Side-chain requirements for a minibinder against the FeS assembly SUF system protein

A tryptophan set in a loop is the most distinctive residue of the site studied here on the FeS assembly SUF system protein. Around it lie prolines, methionines, leucines and several acidic side chains. All structures and outcomes reported here were computed with a structural model and, although plausible, have not been verified by measurement.

Target sequence: MDPAKVEEAVIEALKTVYDPEIPVNIYELGLIYGVEVSEDGRAEIRMTLTAPACPVAGALVEEVAEKSGRVEGVSTSHVELVWDPPWTPDNMTDAAKLELGML

Starting binder sequence: SRERRILEMIFFRLRVMVFRMLRRLREAGIISEEEARRMRRFLLRMLNRERRRMLRIIEERERR

Predicted complex (target, then binder):
């Protein structure tokens, strides 16, 4: 198992997870602050939200853990919700900004 | 700058309000999916024009 290849696959899985109100996947929104995969397949994902008082935060975190955990080579997946640095619109990729009419 | 960051967050939130409103109108059957996409494109374009205008004002003030 190659951790770097598994990490790439985890990132691709995260691109299938969408914000419940914003028509952009969470990776392009810049919500993923880190993805690390150990040699034994433990995935650690640090993510944030666009607003700190999101009532659906738990459901989104569960979806991230579920989809990343289904990636071949991932033995376990743990998602940490972090708030520093705070998310800003500058976190978004150019593709997300274009989709949202910001370019 | 602090003003720029505040403005960008305001316009981002206005976009979320547009998405929410159009979704609710579509789910209520008031507009079709195609009408929602057209209205979204139009409203986002209008928001971006105003955003650019406000950014220019901020940038001019920051040169002082």

The 64-residue binder began with two helices against the target. On helix 1, M9 and F12 lay against target W87 and P89, F19 covered target I22, P23 and L100, and R20 paired with target E21. On helix 2, N48 and R51 hydrogen-bonded to the backbone of the target's C-terminal tail. Each round modified the working design, meaning the best binder found up to that point.

Round 1. Following F42Y, the binder was predicted to bind about as strongly as before. Neither ring made a lasting target contact from this helix 2 position, and the working design kept F42.

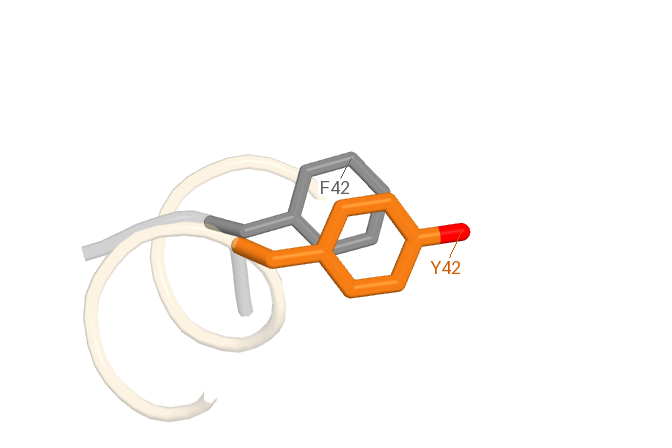
F42Y, with the old side chain gray and the new one orange; target residues, blue in close-ups, are here too distant to be drawn. These views use one predicted model apiece and draw its polar contacts as dashes; only those that persist from model to model count as bonds in the text.

Round 2. Binding was modelled for M54L, which neither helped nor hurt appreciably. This helix 2 residue lacked a steady partner on the target in either form, and methionine was retained.

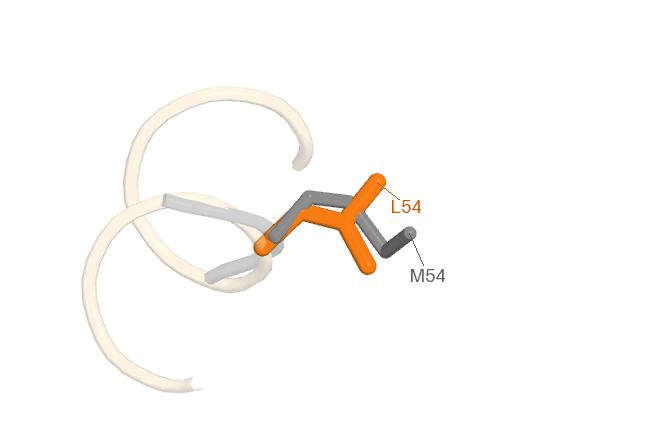
M54L, with no target residue near enough to be drawn.

Round 3. R15A left the design a stronger predicted binder and was carried forward. On helix 1, arginine had hydrogen-bonded to the backbone of target L100 and G101 and rested against L100 and M102, whereas alanine made no stable contact. However, binder F11 now reached target M102, F12 reached target L100, and N48 bonded to the L100 backbone. Removing the long side chain may have let the target's tail settle against these neighbours, outweighing losses that included the salt bridge from binder R40 to target E99.

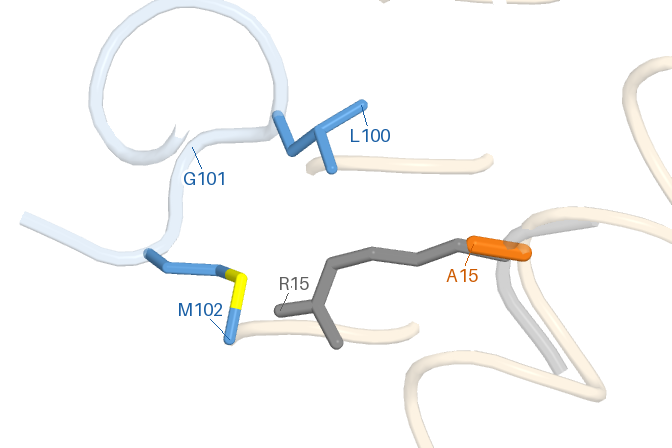
R15A beside target L100, G101 and M102.

Round 4. The binder with F12W was a far weaker predicted hit than the working design and was discarded. Phenylalanine had fitted among target I22, T50, W87, P89, M92 and L100. Tryptophan lost T50 and L100, the binder shifted, and its R4 parted from target D90. The indole was probably too bulky for this largely hydrophobic pocket.

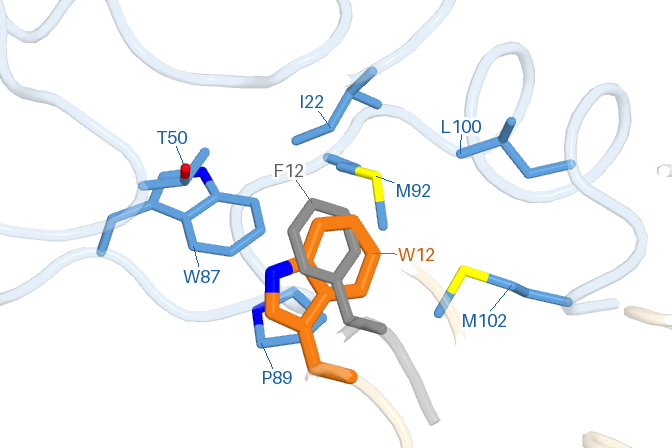
F12W among target I22, T50, W87, P89, M92 and L100.

Round 5. N48D made predicted binding weaker, so asparagine stayed. Its hydrogen bonds to the backbone of target L100 and G101 disappeared, leaving only packing against G101. A likely reason is that an amide can donate hydrogen bonds to backbone carbonyls, which a carboxylate cannot.

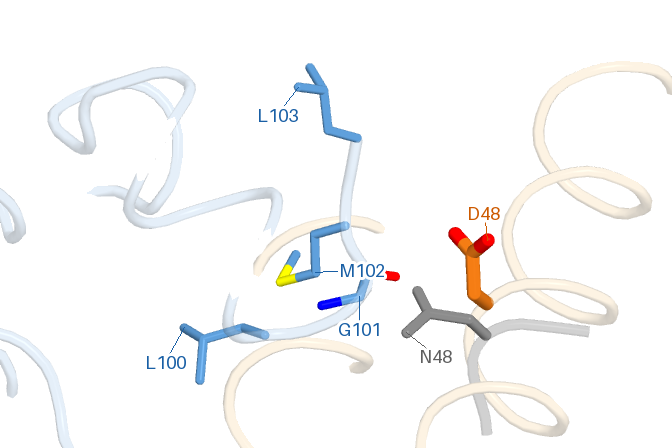
N48D alongside target L100, G101, M102 and L103.

Round 6. Computed binding by the F19Y/R49I variant surpassed that of the working design, and both substitutions were adopted. Tyrosine preserved the ring's contacts with target I22, P23 and L100 and added hydrogen bonds to the backbone and side chain of target E99. Binder A15 also came against target L100. Position 49 on helix 2 had no steady contact before or after, so the new hydroxyl is the more plausible cause, although neither substitution was tested alone.

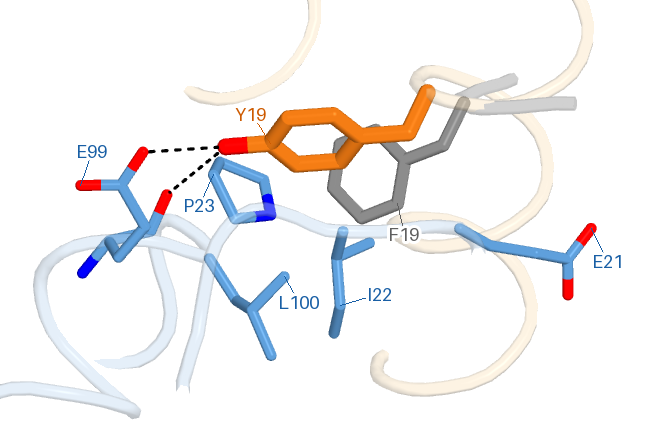
F19Y with target E21, I22, P23, E99 and L100.

Round 7. Following E8L/F12I, the binder was expected to bind far more weakly, and the pair was rejected. On helix 1, E8 had touched target P89 and M102, while F12 had filled the pocket beside target W87. The variant could not be placed reliably on the target. Branched isoleucine may be a poor replacement for a flat ring, but E8L could also have contributed.

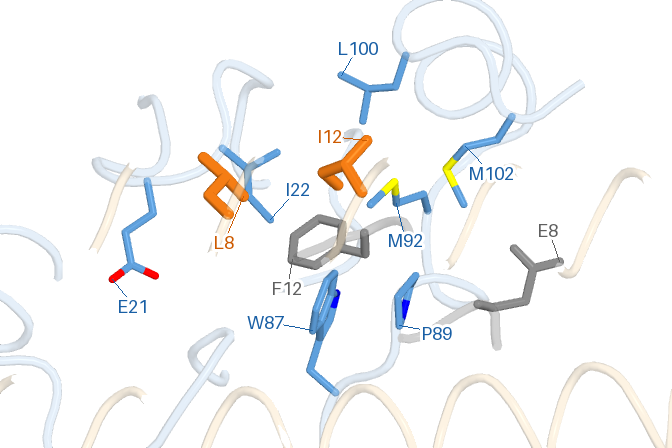
E8L/F12I near target I22, W87, P89, M92, L100 and M102.

Round 8. Evaluation of F12Q/R51E showed that it greatly hurt predicted binding, and it was not kept. No dependable bound arrangement emerged. Glutamine put a polar amide where the ring had met hydrophobic residues, and glutamate reversed the charge of an arginine that had bonded to the backbone of target M102. Either change could account for the loss.

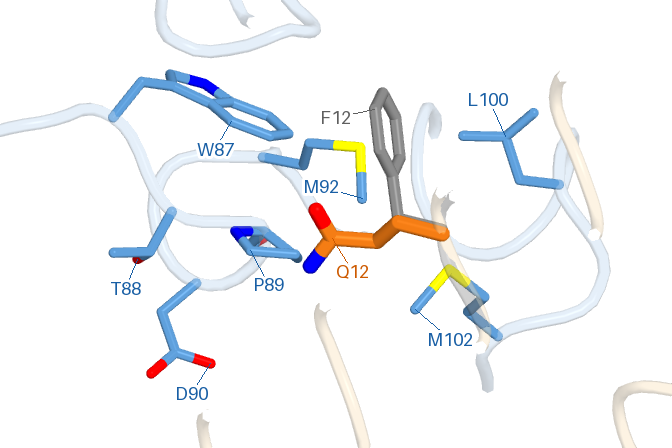
F12Q, overlaid on the earlier design's pose, near target W87, P89, M92, L100 and M102.

Round 9. F12Y yielded a stronger predicted binder, which became the working design. Tyrosine touched the same target residues as phenylalanine (T50, W87, P89, M92, L100 and M102), while binder E8 lost its contact with M102. The pocket evidently accommodated the hydroxyl, but no new hydrogen bond appeared, and the contacts do not explain the gain.

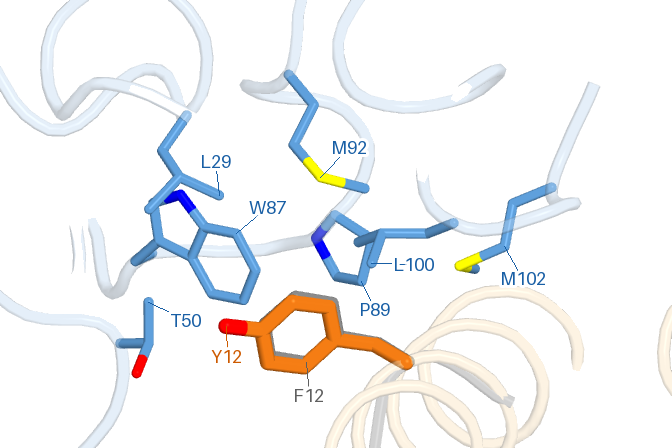
F12Y among target L29, T50, W87, P89, M92, L100 and M102.

Round 10. With R20F/R51L, the binder was a much weaker computed hit than the working design, which kept both arginines. R20 had formed a salt bridge with target E21, and R51 had bonded to the backbone of target M102. Hydrophobic side chains can supply neither interaction, which may be why no convincing complex was obtained.

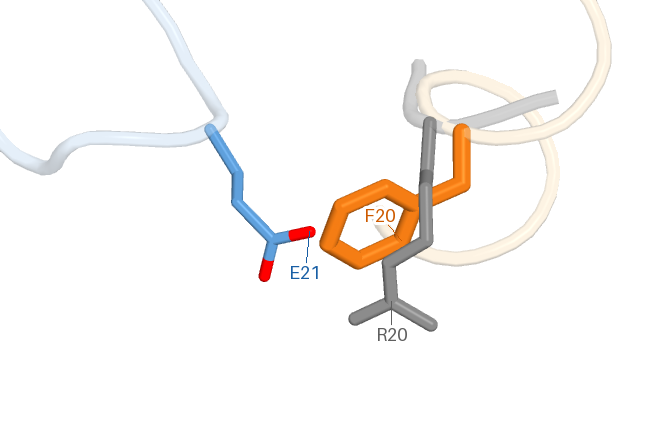
R20F, overlaid on the earlier design's pose, beside target E21.

Round 11. R20K/L44Y made modelled binding far weaker and was set aside. Lysine maintained the salt bridge with target E21, and tyrosine on helix 2 added target G101 to leucine's contact with L100. Elsewhere, binder A15 lost L100 and Y19 lost its bond to the backbone of target E99. The larger residue at 44 may have disturbed these neighbours, although its effect cannot be separated from that of R20K.

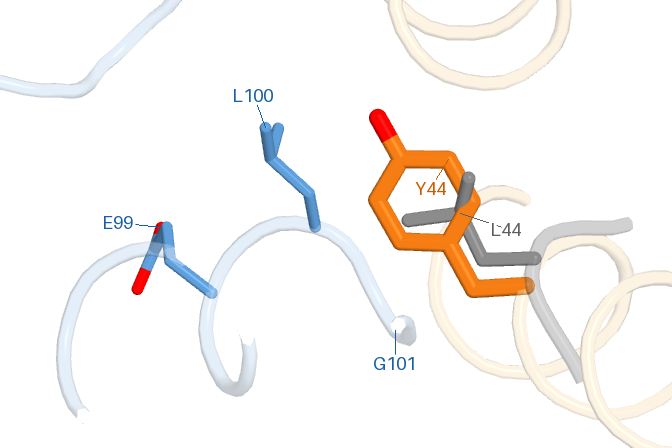
L44Y against target E99, L100 and G101.

Round 12. Predicted binding by the L43M variant resembled that of the working design, which remained unchanged. Unlike its neighbour L44, this helix 2 residue did not consistently touch the target with either side chain.

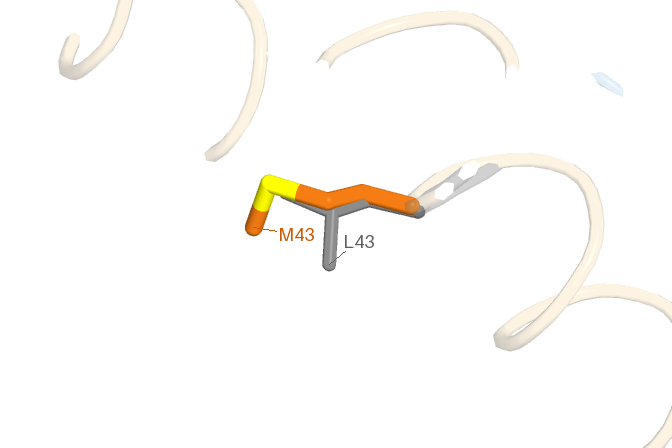
L43M, with no target residue within drawing range.

Round 13. Following Y19K/N48W, the binder was predicted to bind much more weakly, and both substitutions were dropped. Its position on the target became uncertain. Lysine removed the ring that had covered target I22, P23 and L100, along with the hydroxyl directed at E99. Tryptophan replaced a small amide that had lain against target G101 and bonded to the L103 backbone. The damage could have come from either helix.

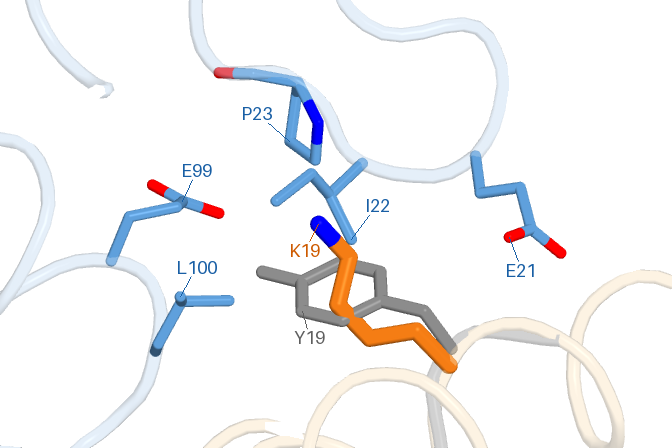
Y19K, overlaid on the earlier design's pose, near target E21, I22, P23, E99 and L100.

Round 14. Binding was computed for Y12W, which hurt it severely, so tyrosine was retained. Tryptophan gained target I22 and L29 but gave up P89 and M102, and binder Y19 lost both hydrogen bonds to target E99. As in round 4, the double ring seemed to fit only at the expense of contacts elsewhere.

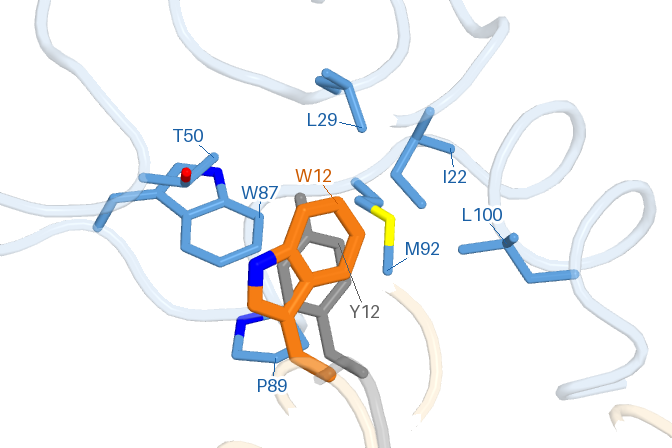
Y12W among target I22, L29, T50, W87, P89, M92 and L100.

Round 15. R23H left the design an about equally good predicted binder and was not adopted. Histidine at this helix 1 position lost arginine's salt bridge with target E21 and formed no lasting contact in its place. The bridge was perhaps dispensable because binder R20 paired with the same glutamate.

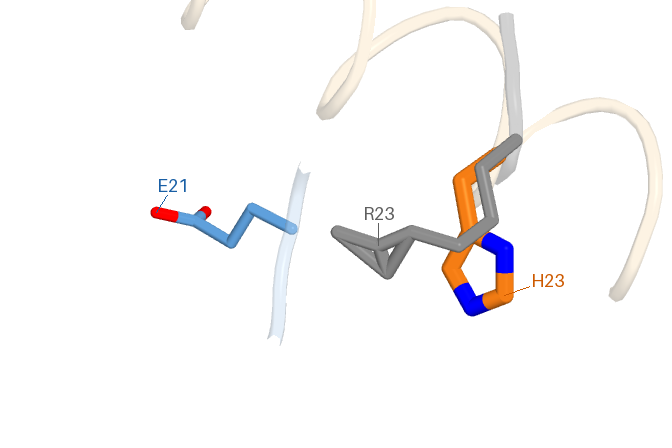
R23H near target E21.

Round 16. The binder carrying R13L/L44K was a far weaker modelled hit than the working design and went no further. Leucine on helix 1 forfeited arginine's hydrogen bond to the backbone of target T50. Lysine at 44 still touched target L100, and added G101 and a bond to the E99 backbone. The lost T50 bond, or the cost of placing a charge beside L100, may have outweighed these gains.

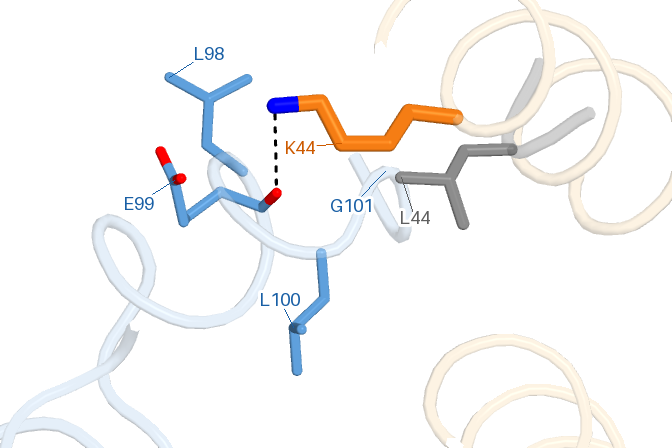
L44K alongside target L98, E99, L100 and G101.

Round 17. F11A/Y19V made predicted binding weaker and was not carried forward. Position 11 on helix 1 only grazed target M102 in either form. Valine at 19 kept target I22 but lost P23, L100 and both hydrogen bonds to E99, which binder R40 engaged instead. Loss of the tyrosine is the likelier cause, though it was not isolated.

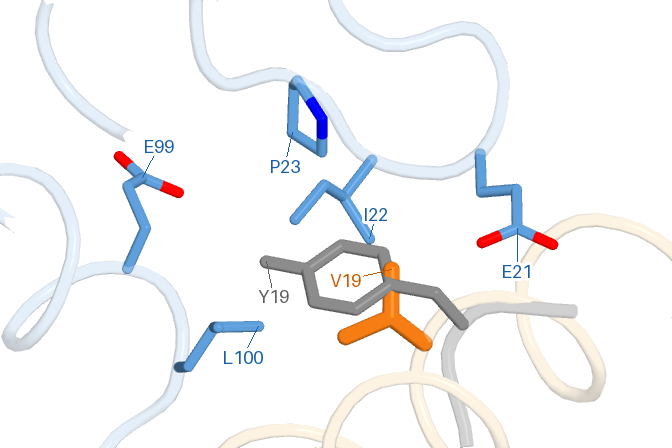
Y19V with target E21, I22, P23, E99 and L100.

The best design overall was that of round 9, which carried F12Y/R15A/F19Y/R49I. It was predicted to bind far better than the starting binder, and its interface was modelled with confidence.

Final binder sequence: SRERRILEMIFYRLAVMVYRMLRRLREAGIISEEEARRMRRFLLRMLNIERRRMLRIIEERERR

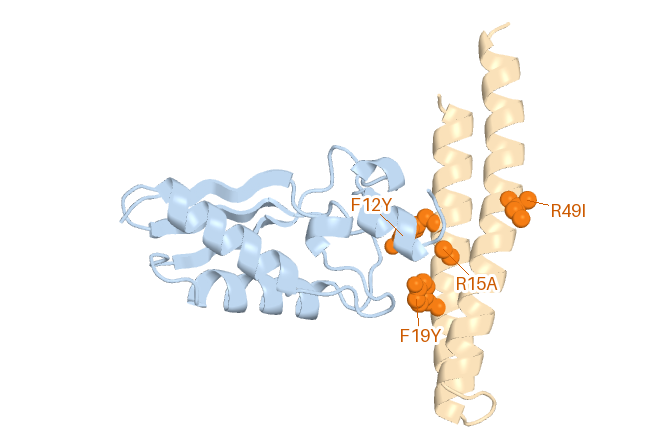
The final complex, with the target pale blue, the binder pale orange and the side chains of F12Y/R15A/F19Y/R49I as orange spheres.

The predictions favored an interface carried by two aromatic residues on binder helix 1. Position 12, in the pocket beside target W87, did best with tyrosine, followed by phenylalanine. Position 19 did best in designs with tyrosine, whose ring covered target I22, P23 and L100 while its hydroxyl reached E99. Between them, small alanine was preferred to arginine at 15.

Around this core, the favored binder kept R13 for the backbone of target T50, R20 for target E21, L44 against target L100, and the hydrogen-bond donors N48 and R51 for the target's tail. Of these five, only N48 was tested alone. Single substitutions at binder positions 23, 42, 43 and 54 mattered little. The predictions argued against tryptophan at 12 and aspartate at 48 and, on the less certain evidence of paired substitutions, against removing either aromatic ring, replacing the arginines at 13, 20 and 51, or adding bulk or charge at 44.